The target is a TetR family transcriptional regulator from Actinomycetes, possibly just one domain of the full protein. The site is a mostly helical surface, where greasy and aromatic side chains sit among charged ones.

Target sequence: MNAVAERAGVGKAALYRRWPSKLPMVVDIVASVAVSAAEPEDTGTLSGDLWAVLRDIRDAMAQPYVAPIVTDLVAASLRSPELAEALRREVSVPRRRHVRQLIDRAVARGDISPDVDADVVLDLLAGPHVIRFATSGGAMDDGALEALHALLLRALTA

Starting design, a 63-residue minibinder: KKKRSEELEEMLIILFKYLPKLIRILLNDDDDDDNDEGWDEFLDDEEEIEEMMKLFDKLQKMQ

Folding the sequences together gives this model.
């Protein structure tokens, strides 16, 4: 066996010791990407906080490779309960916490009702980006993002 | 930061390359996520193994 094949065999053994099955590897990757992409921002207003989140999601989706990865994971999660639970635990729960903090600040300022459902708000913040990419092949342009922001702000403050 | 953005992009490149294969393996297994038919055949190529070692190293750095 040549030196190249021997190094590959040693590396493979090390990888499989770290990730003895496919699910732990997928969970680690998803968790690492989710942590790296999430940075909460407090602008002092509901309008500014909503805009910051929408812009951050759009900018993340515009990065090379991110949108195809996200759409592949979403599609696969419909057919794999294990993947769906991993995404929920590593992505959805932390992001729901961020949105909850945004809502709590807005409620404390009197901007919105305390009855607002944070899960629904998160869906409204993230969902249109995925749908637009899946149906149009691109990220939301500035005009669409501004329209979504205005609609969401009106809905939350009504 | 710049360094963290570069590390994230490198991870995304590797993930994009291998995620379809990982998903295919995930969707072809039936009931048991520890029953990894095909996992030991996931990486057959020396280049694939080296790329996955890079991903492993980056994940350790991000923790």
């Amino acid at each position: 066996m040549n030196a190249v094949a021997e190094r590959a065999g040693v590396g493979k053994a090390a990888l499989y010791r770290r990730w003895p099955s496919k699910l732990p590897m997928v969970v680690d990757i998803v968790a690492s990407v989710a942590v790296s992409a999430a940075e909460p921002e407090d602008t002092g207003t509901l309008s500014g906080d909503l805009w910051a989140v929408l812009r951050d999601i759009r900018d993340a989706m515009a990065q090379p490779y991110v949108a195809p990865i996200v759409t592949d994971l979403v599609a696969a999660s419909l057919r794999s309960p294990e993947l769906a639970e991993a995404l929920r635990r590593e992505v959805s729960v932390p992001r729901r916490r961020h949105v909850r903090q945004l809502i709590d600040r807005a409620v404390a300022r009197g901007d919105i009702s305390p009855d607002v459902d944070a899960d629904v708000v998160l869906d409204l913040l993230a969902g249109p980006h995925v749908i637009r990419f899946a149906t149009s092949g691109g990220a939301m342009d500035d005009g669409a993002l501004e329209a979504l922001h205005a609609l969401l702000l009106r809905a939350l403050t009504a | 930061k710049k360094k963290r953005s570069e590390e994230l992009e490198e991870m995304l490149i590797i993930l994009f390359k291998y995620l379809p294969k990982l998903i295919r393996i995930l969707l072809n297994d039936d009931d048991d996520d520890d029953n990894d038919e095909g996992w030991d055949e996931f990486l057959d190529d020396e280049e694939e193994i080296e790329e996955m070692m890079k991903l492993f190293d980056k994940l350790q750095k991000m923790q």

The structures and binding effects here all come from computed models, and none has been measured. Every swap is in the binder, and each candidate is built from and compared with the current lead, at first the starting design.

## Candidate 1

The starting design has no reliable placement on the target, so its contacts are unknown. Does swapping leucine 27 to phenylalanine (helix 1) and leucine 59 to isoleucine (helix 3) leave binding unchanged?

Result: No, predicted binding goes down. Both positions stay hydrophobic, and with the placement still uncertain, no contact explains the drop.

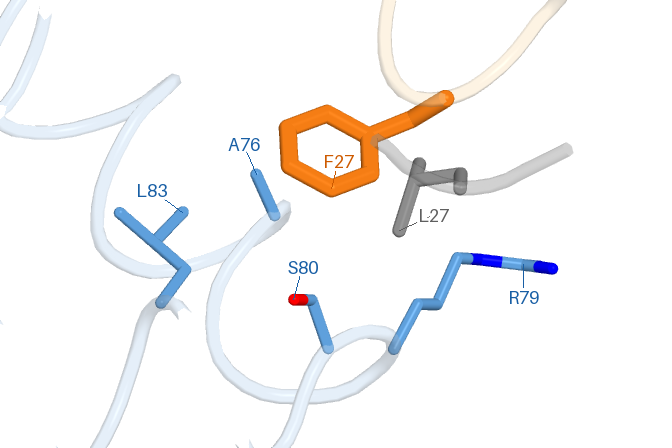
Leucine 27 to phenylalanine near the target's Ala76, Arg79 and Leu83, with the old side chain gray, the new one orange and target residues blue. Throughout, dashed lines are the polar contacts of just the one model drawn; the description keeps to bonds found in a majority of the models.

## Candidate 2

What do aspartate 36 to alanine (in a loop) and leucine 43 to glutamine (helix 2) do to affinity? Neither old residue has known contacts.

Result: They lower predicted affinity. One removes a charge and the other makes a greasy position polar, but the model is too unsure to show which matters.

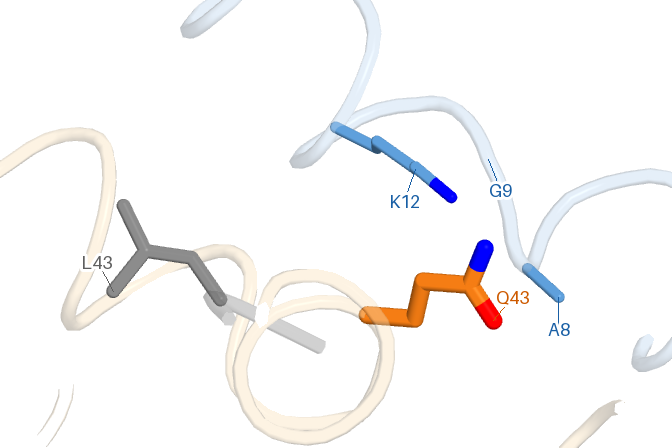
Leucine 43 to glutamine near the target's Ala8, Gly9 and Lys12, with the old binder overlaid on the new pose.

## Candidate 3

Say we add aromatic rings at two more positions with unknown contacts: aspartate 44 to tyrosine (helix 2) and methionine 53 to phenylalanine (helix 3). Gain, loss, or no real change?

Result: A predicted loss. The extra bulk brings no dependable docking, leaving the cause unclear.

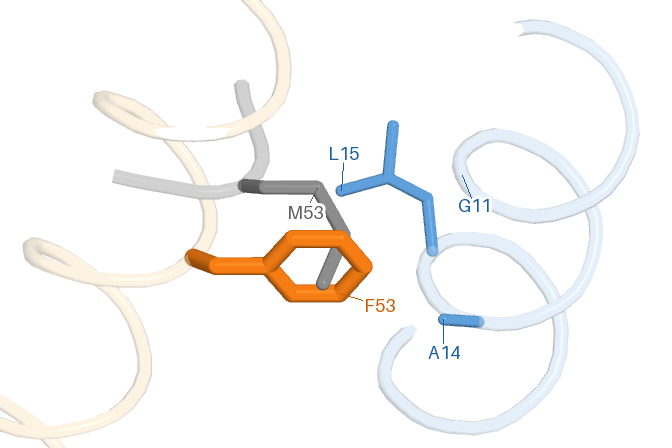
Methionine 53 to phenylalanine near the target's Gly11, Ala14 and Leu15.

## Candidate 4

Phenylalanine 16 to valine shrinks a helix 1 side chain with no established partner. Does that leave binding unchanged?

Result: Yes, predicted binding is about the same. With neither version firmly placed, this says little about the ring, and the starting design stays.

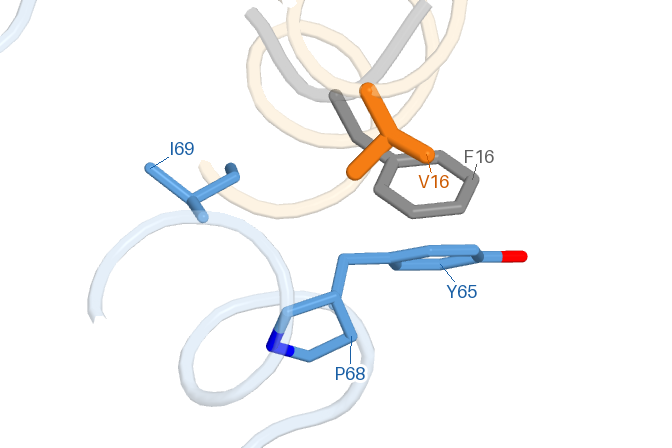
Phenylalanine 16 to valine near the target's Tyr65, Pro68 and Ile69.

## Candidate 5

What do leucine 19 to isoleucine (helix 1) and glutamine 63 to tyrosine (the chain's end) do to affinity? Again, the old contacts are unknown.

Result: They leave predicted affinity roughly where it was. The docking remains unresolved, and neither swap is kept.

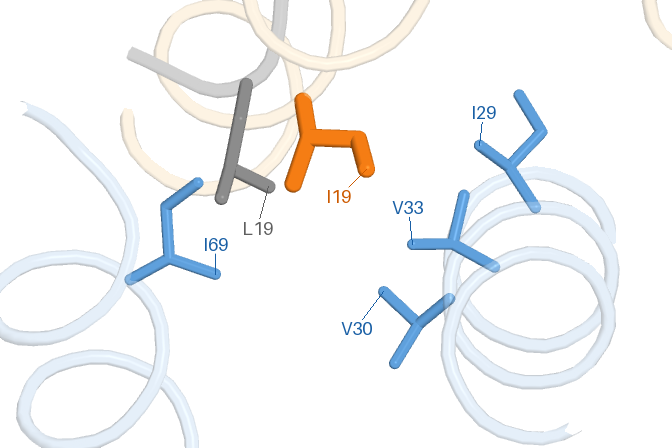
Leucine 19 to isoleucine near the target's Ile29, Val30, Val33 and Ile69, with the old binder overlaid on the new pose.

## Candidate 6

Say we make two helix 1 neighbors polar, with leucine 26 to glutamate and leucine 27 to glutamine. Neither leucine can yet be placed against the target. Gain, loss, or no real change?

Result: No real change is predicted. Neither new side chain holds a consistent contact, and the leucines stay.

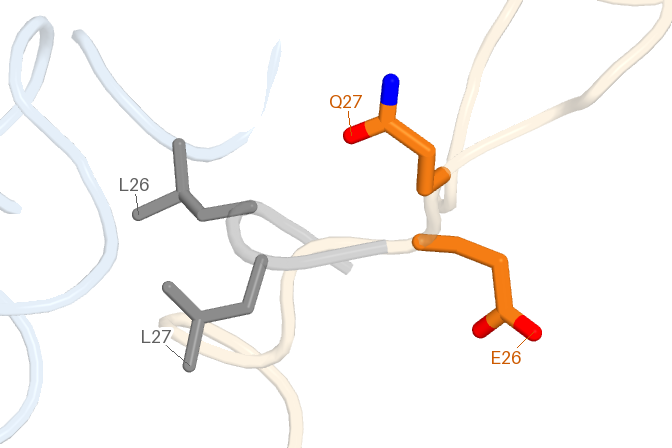
Leucine 26 to glutamate and leucine 27 to glutamine, with the old binder overlaid on the new pose and no target residue close enough to draw.

## Candidate 7

Isoleucine 13 to glutamate puts a charge on helix 1, replacing a hydrophobic residue with no known partner. Does it leave binding unchanged?

Result: No, predicted binding goes up, and this becomes the current lead. The binder now has a defined placement, with Glu13 resting against the target's Tyr65. No salt bridge to Glu13 appears. Perhaps a polar residue here helps set which face of the helix turns toward the target.

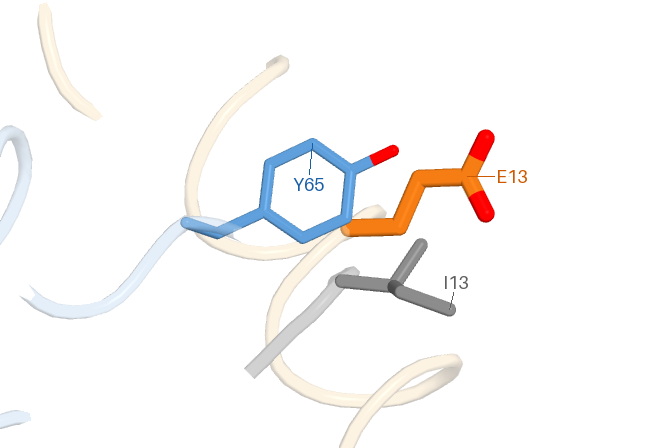
Isoleucine 13 to glutamate beside the target's Tyr65.

## Candidate 8

On helix 2, Trp39 lies against the target's Tyr16, Trp19 and Met25, with backbone-mediated hydrogen bonds to the first two. Leu43 just grazes the target's Lys12 and Leu15. What do tryptophan 39 to tyrosine and leucine 43 to alanine do to affinity?

Result: They lower predicted affinity sharply, and the placement turns unreliable again. Shrinking side chains a helical turn apart may strip too much surface from this face, though neither swap can be blamed alone.

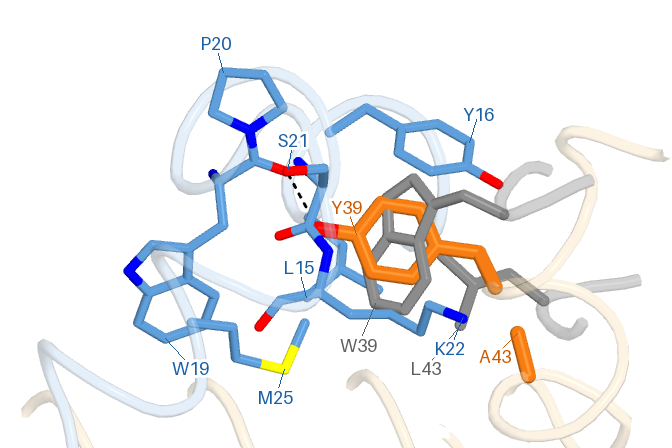
Tryptophan 39 to tyrosine and leucine 43 to alanine near the target's Leu15, Tyr16, Trp19 and Met25.

## Candidate 9

Glu50, on helix 3, forms a salt bridge with the target's Arg7. Say we swap glutamate 50 to leucine. Gain, loss, or no real change?

Result: No real change in predicted binding, so the current lead stands. Leu50 leans on the target's Arg7 and Ala8, and that packing plausibly offsets the lost charge pair.

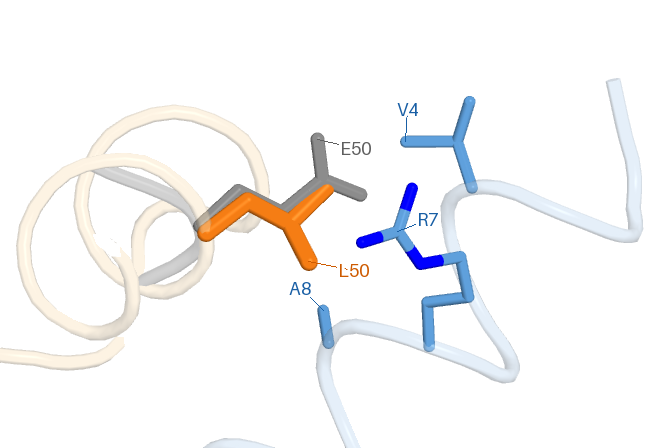
Glutamate 50 to leucine near the target's Val4, Arg7 and Ala8.

## Candidate 10

Glu13 touches the target's Tyr65, while Glu46 on helix 3 meets its Val4, Ala5 and Ala8. Does swapping glutamate 13 to proline and glutamate 46 to aspartate leave binding unchanged?

Result: No, predicted binding falls, and the docking becomes uncertain. Proline lacks the backbone hydrogen a helix needs, and aspartate is shorter and less helix-friendly than glutamate. Either could be responsible.

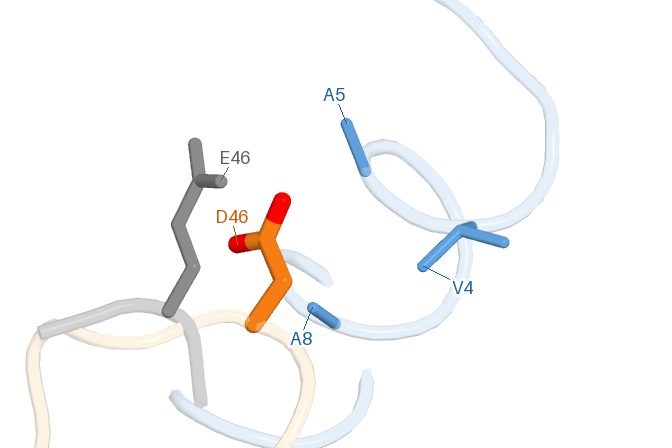
Glutamate 46 to aspartate near the target's Val4, Ala5 and Ala8.

## Candidate 11

Pro20, in helix 1, makes no lasting contact, and Trp39 still sits against the target's Tyr16, Trp19 and Met25. What do proline 20 to leucine and tryptophan 39 to tyrosine do to affinity?

Result: They raise predicted affinity by a large margin, and both enter the current lead. The binder shifts position. Leu20 settles against the target's Tyr65, Pro68 and Ile69. Tyr39 meets the target's Tyr16, Ser21, Lys22 and Met25, and hydrogen bonds to its backbone at Trp19 and Ser21. The binder's Phe16 gains the target's Val33 and Val66, while some contacts earlier in helix 1 disappear.

Replacing proline probably steadies the helix while filling a hydrophobic patch, but the pair shares the credit. Tyr39 also appeared in candidate 8, so its companions evidently matter.

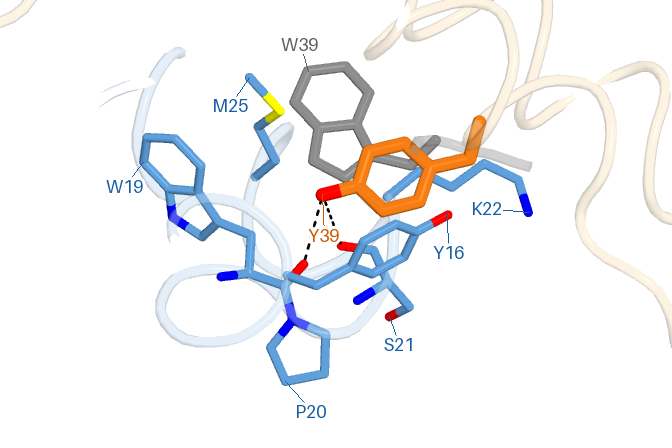
Tryptophan 39 to tyrosine near the target's Tyr16, Trp19, Ser21, Lys22 and Met25, with the old binder overlaid on the new pose.

## Candidate 12

Leu43 now nestles against the target's Lys12, Leu15 and Tyr16, and Asp57 on helix 3 brushes its Arg18. Say we try leucine 43 to tyrosine and aspartate 57 to asparagine. Gain, loss, or no real change?

Result: A loss in predicted binding. Tyr43 keeps only the target's Leu15, and Tyr39 slips off the target's Met25, suggesting that the larger ring fits poorly. Asn57 hydrogen bonds to Arg18 but gives up a complementary charge.

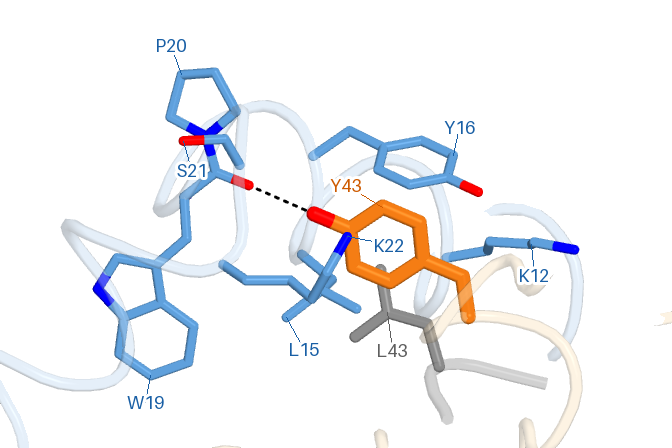
Leucine 43 to tyrosine near the target's Lys12, Leu15 and Tyr16.

## Candidate 13

Leu27 covers the target's Asp72, Ala75 and Ala76, with a backbone hydrogen bond to its Arg79. Asp44 forms a salt bridge with the target's Lys12. Does swapping leucine 27 to glutamate and aspartate 44 to glutamate leave binding unchanged?

Result: No, predicted binding drops. Glu27 brings a negative charge close to Asp72, a likely repulsion, and loses the Ala75 and Arg79 contacts. Glu44 finds no stable partner, and the binder's Leu43 comes off the target's Leu15.

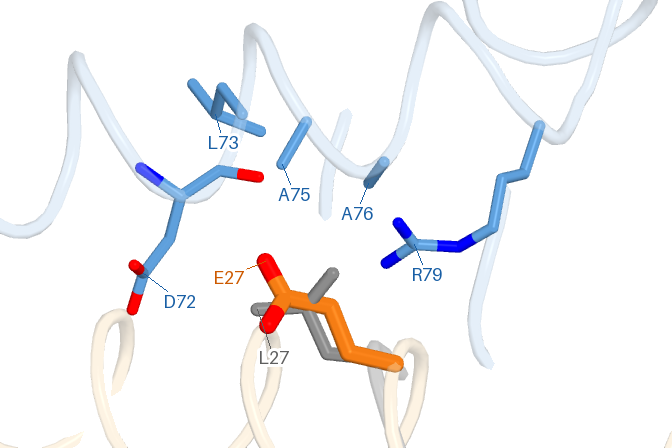
Leucine 27 to glutamate near the target's Asp72, Ala75, Ala76 and Arg79.

## Candidate 14

Leu43 contacts the target's Lys12, Leu15 and Tyr16, and Ile49 on helix 3 shares that Leu15. What do leucine 43 to valine and isoleucine 49 to leucine do to affinity?

Result: They reduce predicted affinity. Both positions keep their partners, so their contacts do not explain it. The binder's Asp40 does lose a salt bridge to Lys12, hinting at a subtle change in fit.

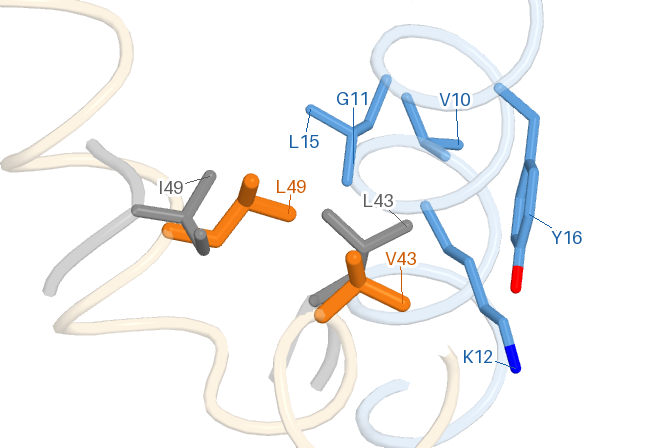
Leucine 43 to valine and isoleucine 49 to leucine near the target's Lys12, Leu15 and Tyr16.

## Candidate 15

Leu20 spans the target's Tyr65, Pro68 and Ile69, and Asp36 pairs with its Lys22. Say we make the swaps leucine 20 to valine and aspartate 36 to glutamate. Gain, loss, or no real change?

Result: The model predicts a loss. Glu36 preserves the salt bridge and adds the target's Ser21, while Val20 no longer reaches Pro68. That makes valine, shorter and less suited to helices, the likelier cause.

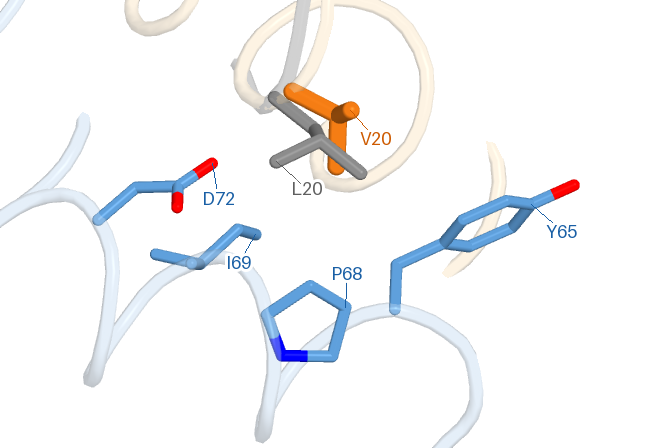
Leucine 20 to valine near the target's Tyr65, Pro68 and Ile69.

## Candidate 16

Met53 touches the target's Val10, Leu15 and Trp19, and Leu59 its Ser32 and Val33. Does swapping methionine 53 to phenylalanine and leucine 59 to proline leave binding unchanged?

Result: No, binding is predicted to weaken. Phe53 instead meets the target's Trp19, Met25 and Ile29, Pro59 holds no regular contact, and the binder's Phe56 loses the target's Trp19 and Asp28. The ring may crowd its neighbors, and proline may fray the end of helix 3.

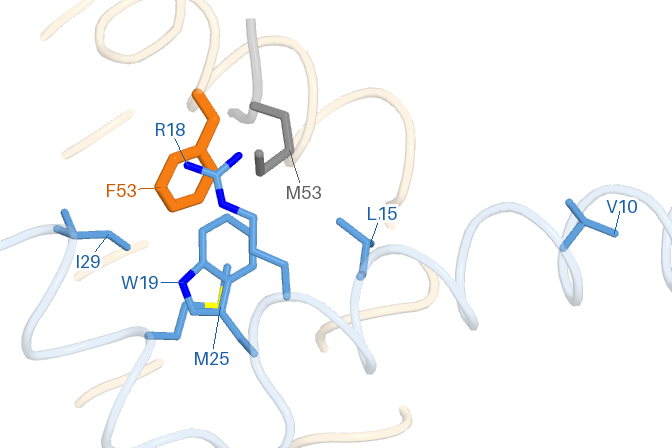
Methionine 53 to phenylalanine near the target's Leu15, Trp19, Met25 and Ile29.

## Candidate 17

Phe16 lies against the target's Val33, Tyr65, Val66 and Ile69, and Asp44 has its salt bridge to the target's Lys12. What do phenylalanine 16 to asparagine and aspartate 44 to asparagine do to affinity?

Result: They raise predicted affinity, and both join the current lead. Asn16 keeps only Tyr65 and Ile69, and Asn44 has no persistent partner. On helix 3, Ile49 gains the target's Gly11 and Met53 its Ala14, although contacts with the target's Val26 and Tyr16 are lost elsewhere. The binder may seat better overall, but the contacts do not clearly explain the gain.

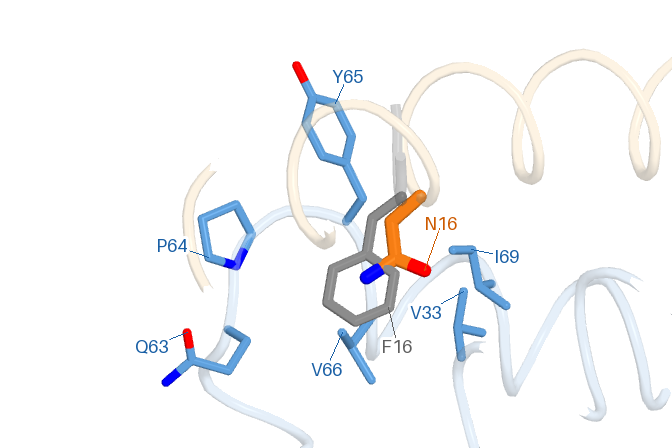
Phenylalanine 16 to asparagine near the target's Val33, Tyr65, Val66 and Ile69.

## Candidate 18

Lys17 on helix 1 rests on the target's Tyr65, and Gly38 on helix 2 has no regular partner. Say we try lysine 17 to glutamate and glycine 38 to lysine. Gain, loss, or no real change?

Result: A predicted loss. Glu17 still touches Tyr65 and Lys38 finds no partner, so the local contacts offer no explanation. The recent contacts with the target's Gly11 and Ala14 vanish while the earlier ones with Val26 and Tyr16 return, suggesting that the binder slides back.

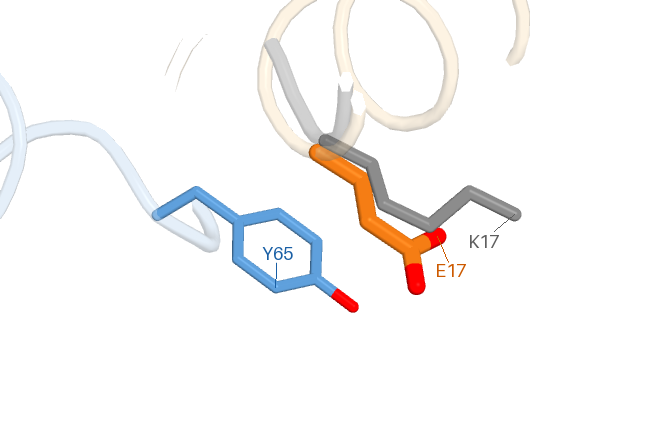
Lysine 17 to glutamate beside the target's Tyr65.

## What this target wants

Candidate 17 is the best design overall, with a confidently modelled interface and far better predicted binding than the start. It carries Glu13, Asn16, Leu20, Tyr39 and Asn44.

Final sequence: KKKRSEELEEMLEILNKYLLKLIRILLNDDDDDDNDEGYDEFLNDEEEIEEMMKLFDKLQKMQ

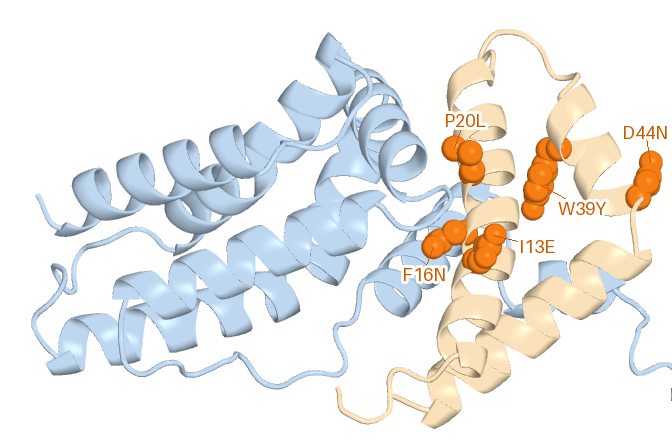
The final complex, with the target pale blue, the binder pale orange and side chains that differ from the start as orange spheres.

The predictions favor a proline-free helix 1 with an aliphatic face. The binder's Leu19, Leu20, Ile23 and Leu27 cover the target's Val26, Ile29, Val30, Pro68, Ile69, Leu73 and Ala76. Polar or charged residues suit the edge by the target's Tyr65, where Glu13, Asn16 and Lys17 sit. Glu13 is the only gain traced to a single swap.

On helix 2, the models favor Tyr39 against the target's Lys22 and Met25, together with Leu43 against its Lys12 and Tyr16. On helix 3, Ile49 and Met53 cover the target's Leu15, Phe56 lies among its Arg18, Trp19 and Ile29, and Leu59 meets its Val33. Complementary charges complete the interface: the binder's Arg24 pairs with Asp72, its Asp29 and Asp36 with Lys22, and its Asp57 with Arg18. A salt bridge from position 44 appears dispensable.

The predictions disfavor proline in the contacting helices, a negative charge at position 27 beside the target's Asp72, a shorter side chain at 20, phenylalanine at 53, and each replacement tried for Leu43. These warnings all come from paired swaps, so they remain inferences.